User: The target is the reverse transcriptase zinc-binding domain-containing protein from Absidia glauca.

Target sequence: MWYKAMLQKLPTRLLFHQMGIIDSPACLLCRADIEDMDHLLATCSIRWEIWVSALSLYYPDLSFVPSDILTTIQLFPIPSSILNHKRFYTILSTIQWCIWKAYWNFVFDRQPVRLPAILKTVITNVSVLLSPALDTGD

Starting minibinder: QSFEEELKEMLDDIVRYLMQAKNKKNLYKNFKKYFDEMLEDFVKEAGDDKEAIRIMKKHLEEALEKIKEIDKEANN

Here is the predicted structure of the unmutated complex.
């Protein structure tokens, strides 16, 4: 769904700050750290809570750290316990999309980050992407 | 959701954010460079997928036109 070229070039608050567009590079969600690319993708405490919760829906017996997400984006090896790489990439890209939309809903519409609602959206979107024939009324 | 729909939504969010920025100087110049770099990397990744490249080009150009209009308004 999302290409790695897009994920590596998402505009961050650090980038906007370097361009002079905003006065502070601090993350608007956690308010504790600079929003660089690693933070936008995974290491934000708010975003990481979403990652852990969403991944546990599909990989309940695995433990992940932020570097697992960041290395997958940089074409490093997928963890050896993951057998279906296409399914894994689909799940990761769906989670990233949902985090991206939750961020902008927070920024534009003052909607707080609501973990249960985000997880429902992840489940719905993954279901559509992994089993489109099964979703057509079988 | 399709790749095209998600790409458009992502770019619309960026444009909307830039419309609300307090400092809007040089937006077109900066984002032209930034989007050209993204497109270059995307072409390498997409390979023979000419339709994906066409979609990416189309929406980056549309977003740049909107950013160009923001720059013009900021000079008034």

Advisor: All structures and binding changes here come from computation, not measurement.

User: What is the expected binding outcome of L18->F/E45->R?

Advisor: Probably much weaker binding. F18 settles against target I21, but on binder helix 2, E45 lies against target Y3 and K4 and hydrogen-bonds to the backbone of K4 and A5, whereas R45 only touches A5. Losing those bonds and putting a positive charge near a lysine may be costly, though neither substitution is tested alone.

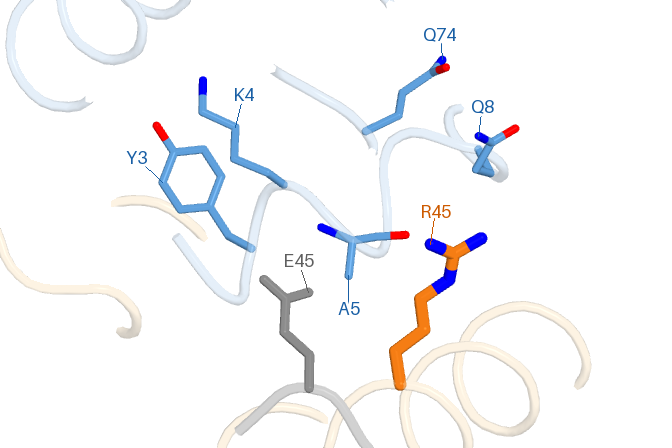
E45->R beside target Y3, K4 and A5, with the old side chain gray, the new one orange and target residues blue. Dashes in these pictures mark polar contacts in a single prediction; the text follows the consensus of the predictions, so the two can differ.

User: Before I order E6->Q/H59->Q, does it hurt binding?

Advisor: No, it is predicted to help, and this candidate becomes the current lead. On helix 1, Q6 keeps the contact with target W97 and adds a hydrogen bond to the target's M1 backbone, plausibly because an amide can donate one where a carboxylate cannot. Position 59 has no steady target contact either way, but its contribution cannot be excluded.

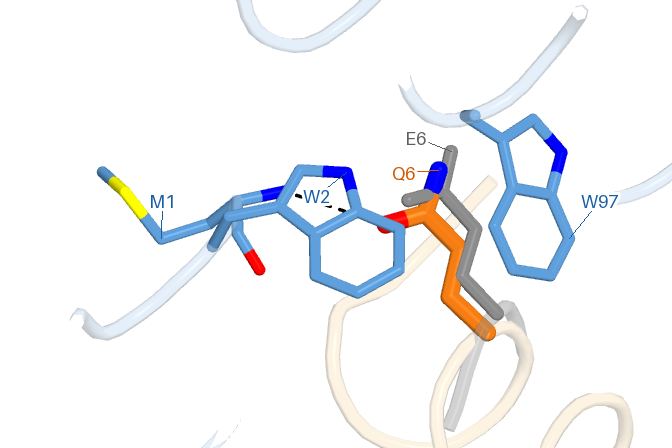
E6->Q with target M1, W2 and W97.

User: Would Q1->R/R16->L give me a better binder than I have now?

Advisor: No, a far worse one is predicted. At the binder's N-terminus, Q1 hydrogen-bonds to target W97, while R1 finds no lasting partner. On helix 1, L16 still touches target F108 but cannot form arginine's salt bridge with D109. Either loss could matter.

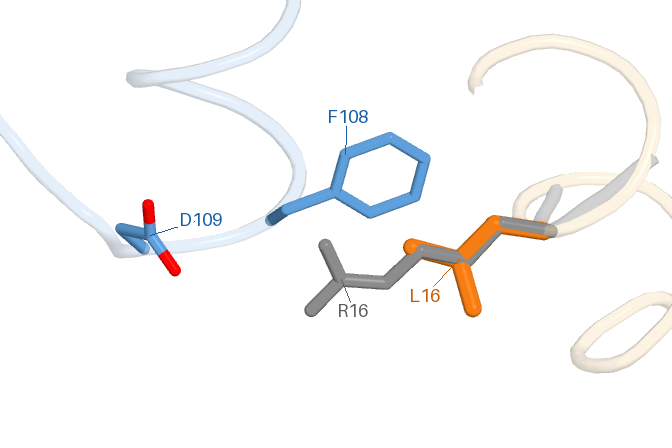
R16->L with target F108 and D109.

User: Is Y34->H affinity-enhancing, affinity-reducing or neutral?

Advisor: Affinity-enhancing in the predictions, so it joins the current lead. Both rings, on helix 2, hydrogen-bond to the backbone of target K9 and rest against K9 and L15. The smaller histidine may fit more comfortably, but the contacts do not explain the gain.

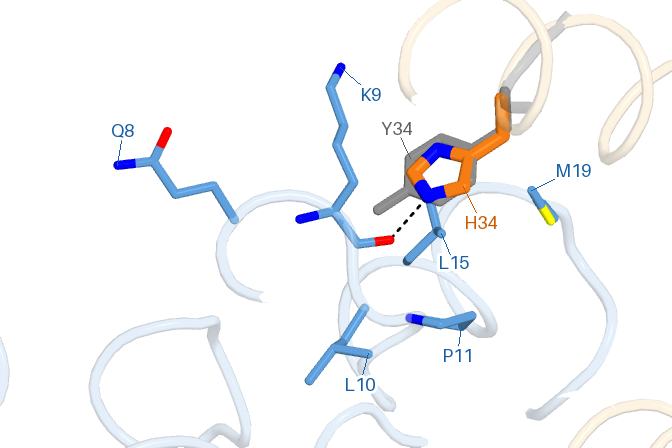
Y34->H with target K9, L10, P11 and L15.

User: Is binding enhanced by N30->K?

Advisor: No, predicted binding is essentially unaltered, and the current lead stays. K30 keeps this helix 2 position's contact with target M19 and adds a hydrogen bond to its backbone. That bond may only just repay the cost of restraining a flexible lysine.

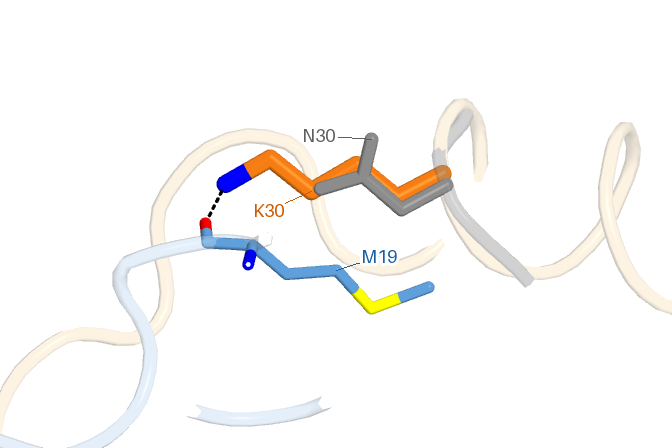
N30->K with target M19.

User: What should I expect from F31->M?

Advisor: Probably unchanged binding, so F31 stays. Methionine gives up the ring's contact with target P11 but still covers F16 and M19, suggesting that a flexible hydrophobic side chain also serves here.

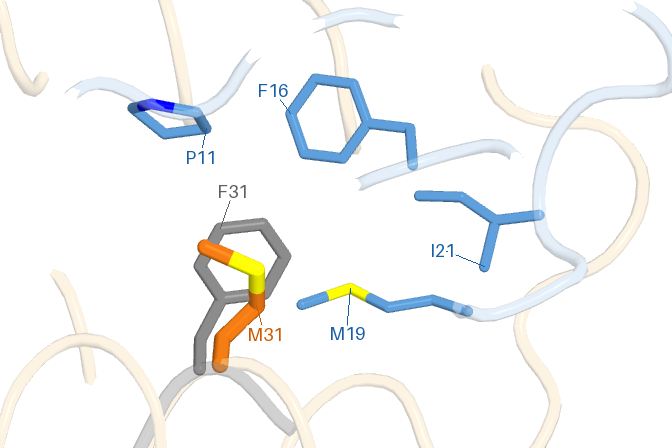
F31->M with target P11, F16 and M19.

User: Does F3->Y/N30->Y hurt binding?

Advisor: Yes, modelled binding suffers badly. On helix 1, F3 nestles against target Y3 and M6, while its tyrosine replacement merely grazes M1 and W2. The added hydroxyl may suit that nonpolar patch poorly. Y30 keeps target M19 and adds L15, yet its bulk could share the blame.

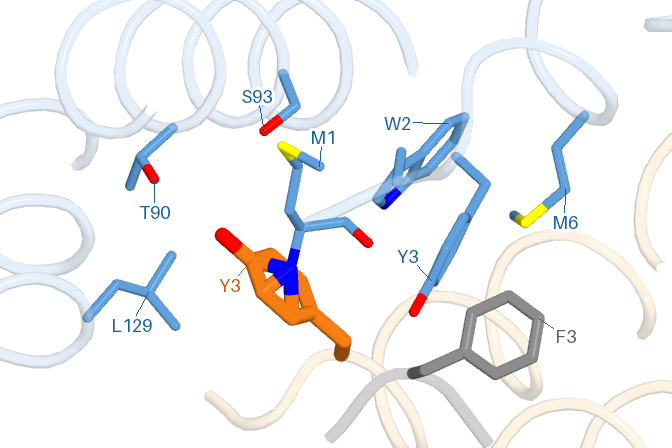
F3->Y with target M1, W2, Y3 and M6.

User: Would ordering K66->Q get me a better binder?

Advisor: No, an equivalent one is expected, and the current lead stands. Neither side chain at this helix 3 position engages the target steadily, which probably explains the indifference.

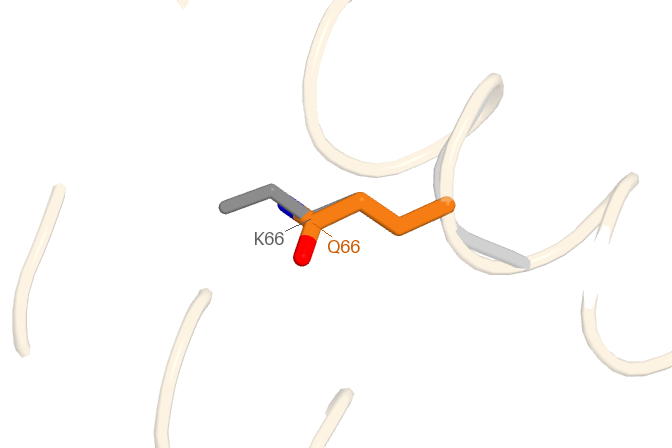
K66->Q, with no target residue near enough to draw.

User: How would you classify R16->Y?

Advisor: As affinity-reducing, by prediction. Tyrosine touches target F108 just as arginine does, while binder M10 loses target W2 and binder Q20 loses F108. Arginine's charge may be useful near target D109, although the current lead's model shows no steady salt bridge there.

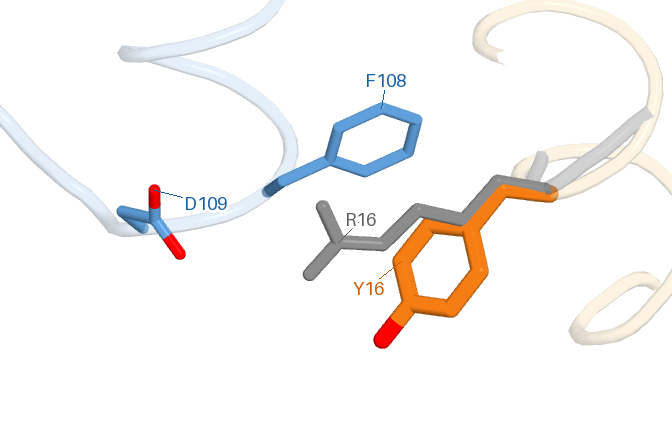
R16->Y with target F108 and D109.

User: Does Q1->V/N30->Y enhance binding?

Advisor: No, computed binding is greatly diminished. V1 trades the hydrogen bond to target W97 for nonpolar contact, and its backbone bonds to target N125. Y30 still touches target M19, but binder F3 and F42 both lose target M6. Both candidates carrying Y30 fare very poorly, which casts suspicion on it without isolating it.

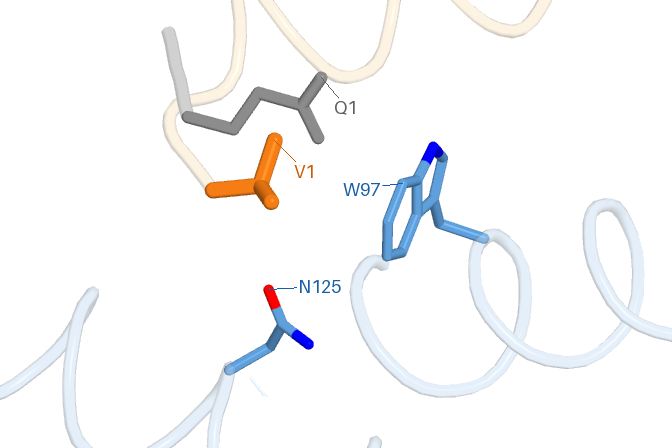
Q1->V with target W97 and N125.

User: What is the likely outcome of Q20->I/H34->Y?

Advisor: Probably diminished binding. On helix 1, Q20 rests on target F108, which the branched I20 hardly reaches. Y34 adds a hydrogen bond to the target's L10 backbone, but it also undoes a favorable substitution, so I20 need not be responsible.

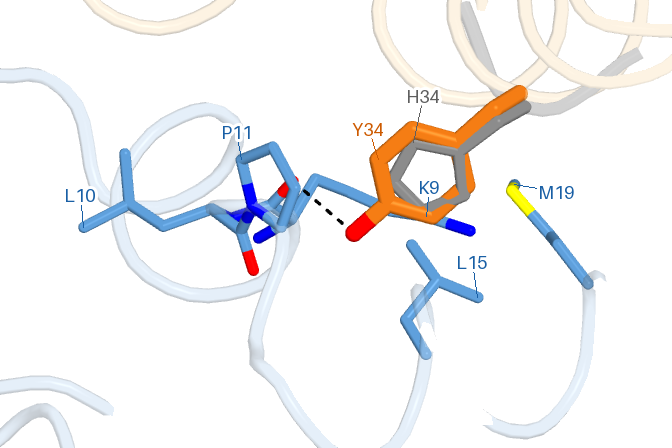
H34->Y with target K9, L10, P11 and L15.

User: Before D13->N/M56->F goes on the order sheet, does it harm binding?

Advisor: Yes, binding is predicted to suffer. On helix 1, D13 forms a salt bridge with target K101 and a hydrogen bond with W100. Neutral N13 loses both, retaining only W104 and F108. On helix 3, F56 touches target M6 as methionine does, though binder F42 loses that contact. The missing charge is a plausible cause, but crowding by F56 is possible too.

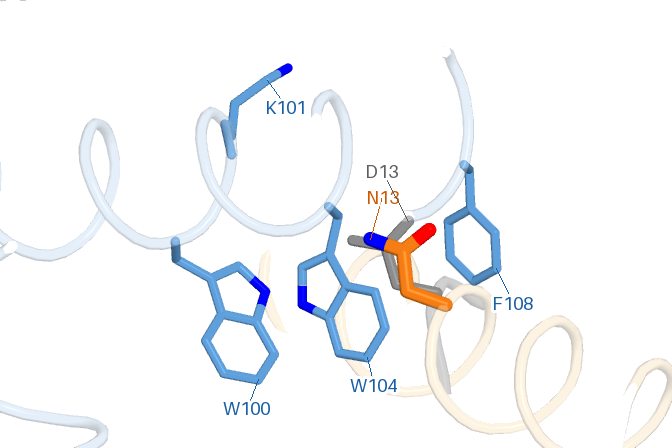
D13->N with target W100, K101, W104 and F108.

User: Would Q1->M/H34->Y give me a better binder?

Advisor: No, a worse one in the predictions. Binder M1 lies against target W97 without glutamine's hydrogen bond, and Y34 makes the same contacts as histidine. The result again fits a preference for H34, leaving methionine's own effect uncertain.

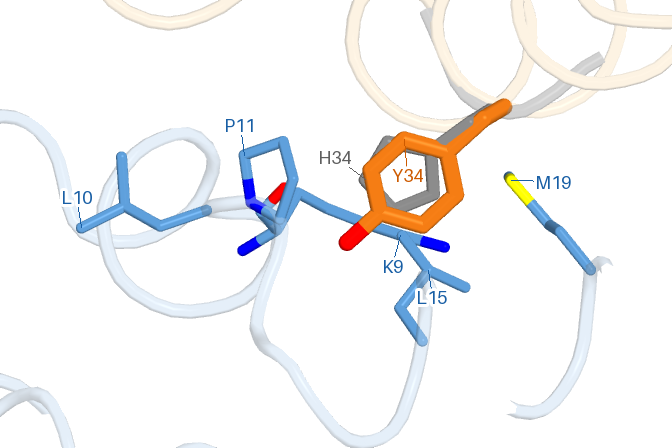
H34->Y with target K9, P11, L15 and M19.

User: How does Y17->F/D41->A classify for affinity?

Advisor: It is predicted to be affinity-enhancing and becomes the current lead. On helix 1, F17 loses tyrosine's hydrogen bond to target R13 and its contact with V107, but stays among F16, I22, W104 and F108. On helix 2, D41 only brushes target A5 and K9, and A41 brushes just A5. Shedding polar groups that are costly to remove from water may help, but the credit belongs to the pair.

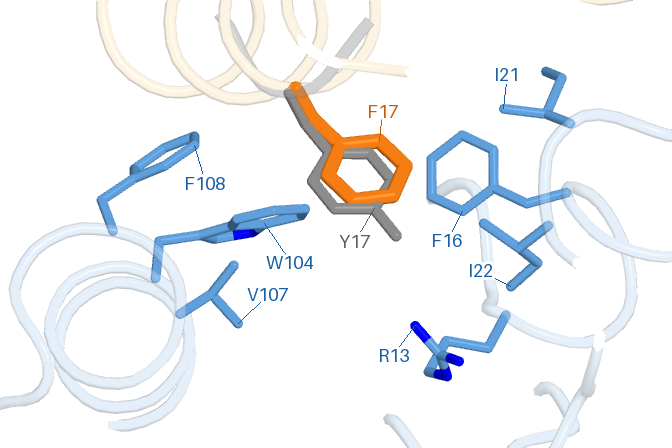
Y17->F with target R13, F16, I22, W104, V107 and F108.

User: Is binding enhanced by F3->L/Q6->S?

Advisor: No, it is expected to diminish. L3 keeps target Y3 but loses M6. S6 still touches target W97 but lacks the hydrogen bond that Q6 makes to W2 in the current lead. Both replacements may simply have too little reach.

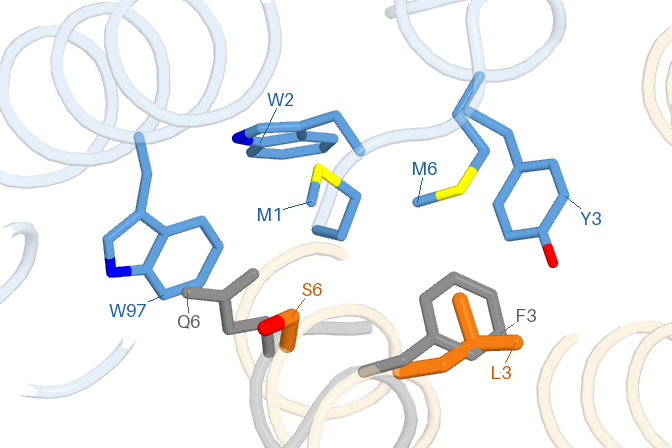
F3->L/Q6->S with target M1, W2, Y3, M6 and W97.

User: What binding outcome is expected for R16->E/F31->H?

Advisor: Probably much weaker binding. E16 keeps target F108 but brings a negative charge near D109. The more polar H31 retains target M19 and loses F16, which both phenylalanine and methionine cover. Binder E37 also loses its salt bridge with target K9. Charge repulsion and poorer hydrophobic packing could both contribute.

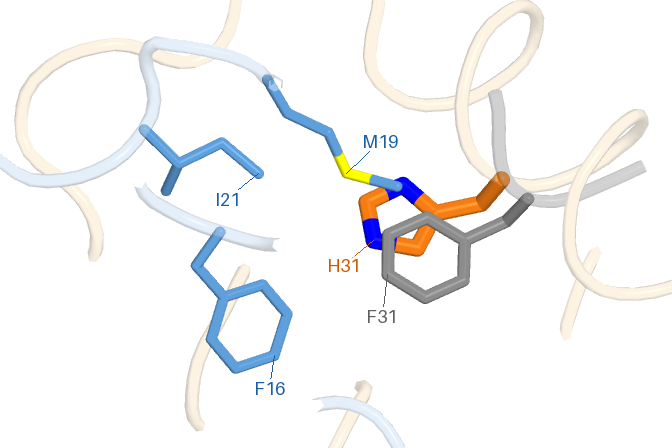
F31->H with target F16, M19 and I21.

User: Which design comes out best overall, and what does this target want?

Advisor: The best carries E6->Q/Y17->F/Y34->H/D41->A/H59->Q. It is predicted to bind far better than the starting design, with a confidently modelled interface.

Final sequence: QSFEEQLKEMLDDIVRFLMQAKNKKNLYKNFKKHFDEMLEAFVKEAGDDKEAIRIMKKQLEEALEKIKEIDKEANN

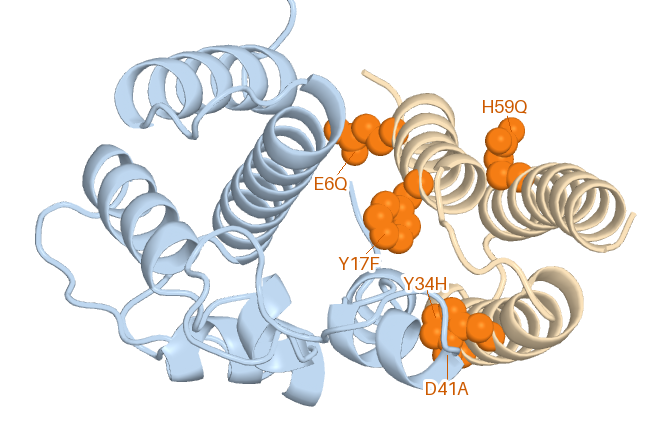
The whole final complex, with the target pale blue, the binder pale orange and side chains that differ from the start as orange spheres.

The predictions favor hydrophobic side chains from helices 1 and 2 over the target's nonpolar patches. Binder F3 and F42 cover target Y3 and M6, binder M10 meets W2, L10 and W100, and binder F17 sits among F16, I22, W104 and F108. Position 31 takes phenylalanine or methionine against target F16 and M19.

Around these, the predictions favor well-placed polar groups: glutamines at binder positions 1 and 6 near target W97 and W2, D13 paired with target K101, arginine at 16 beside target F108 and D109, H34 at the target's K9 backbone, and E45 at the backbone of K4 and A5. Only the preferences for H34 and R16 rest on single substitutions; the others are inferred from paired substitutions or contacts.

The predictions argue against tyrosine at 16 or 34 and, less certainly, against removing the charge at 13, reversing it at 16 or 45, replacing Q1 or F3, or placing tyrosine at 30 or histidine at 31. An extra hydrogen bond alone is no assurance of better predicted binding.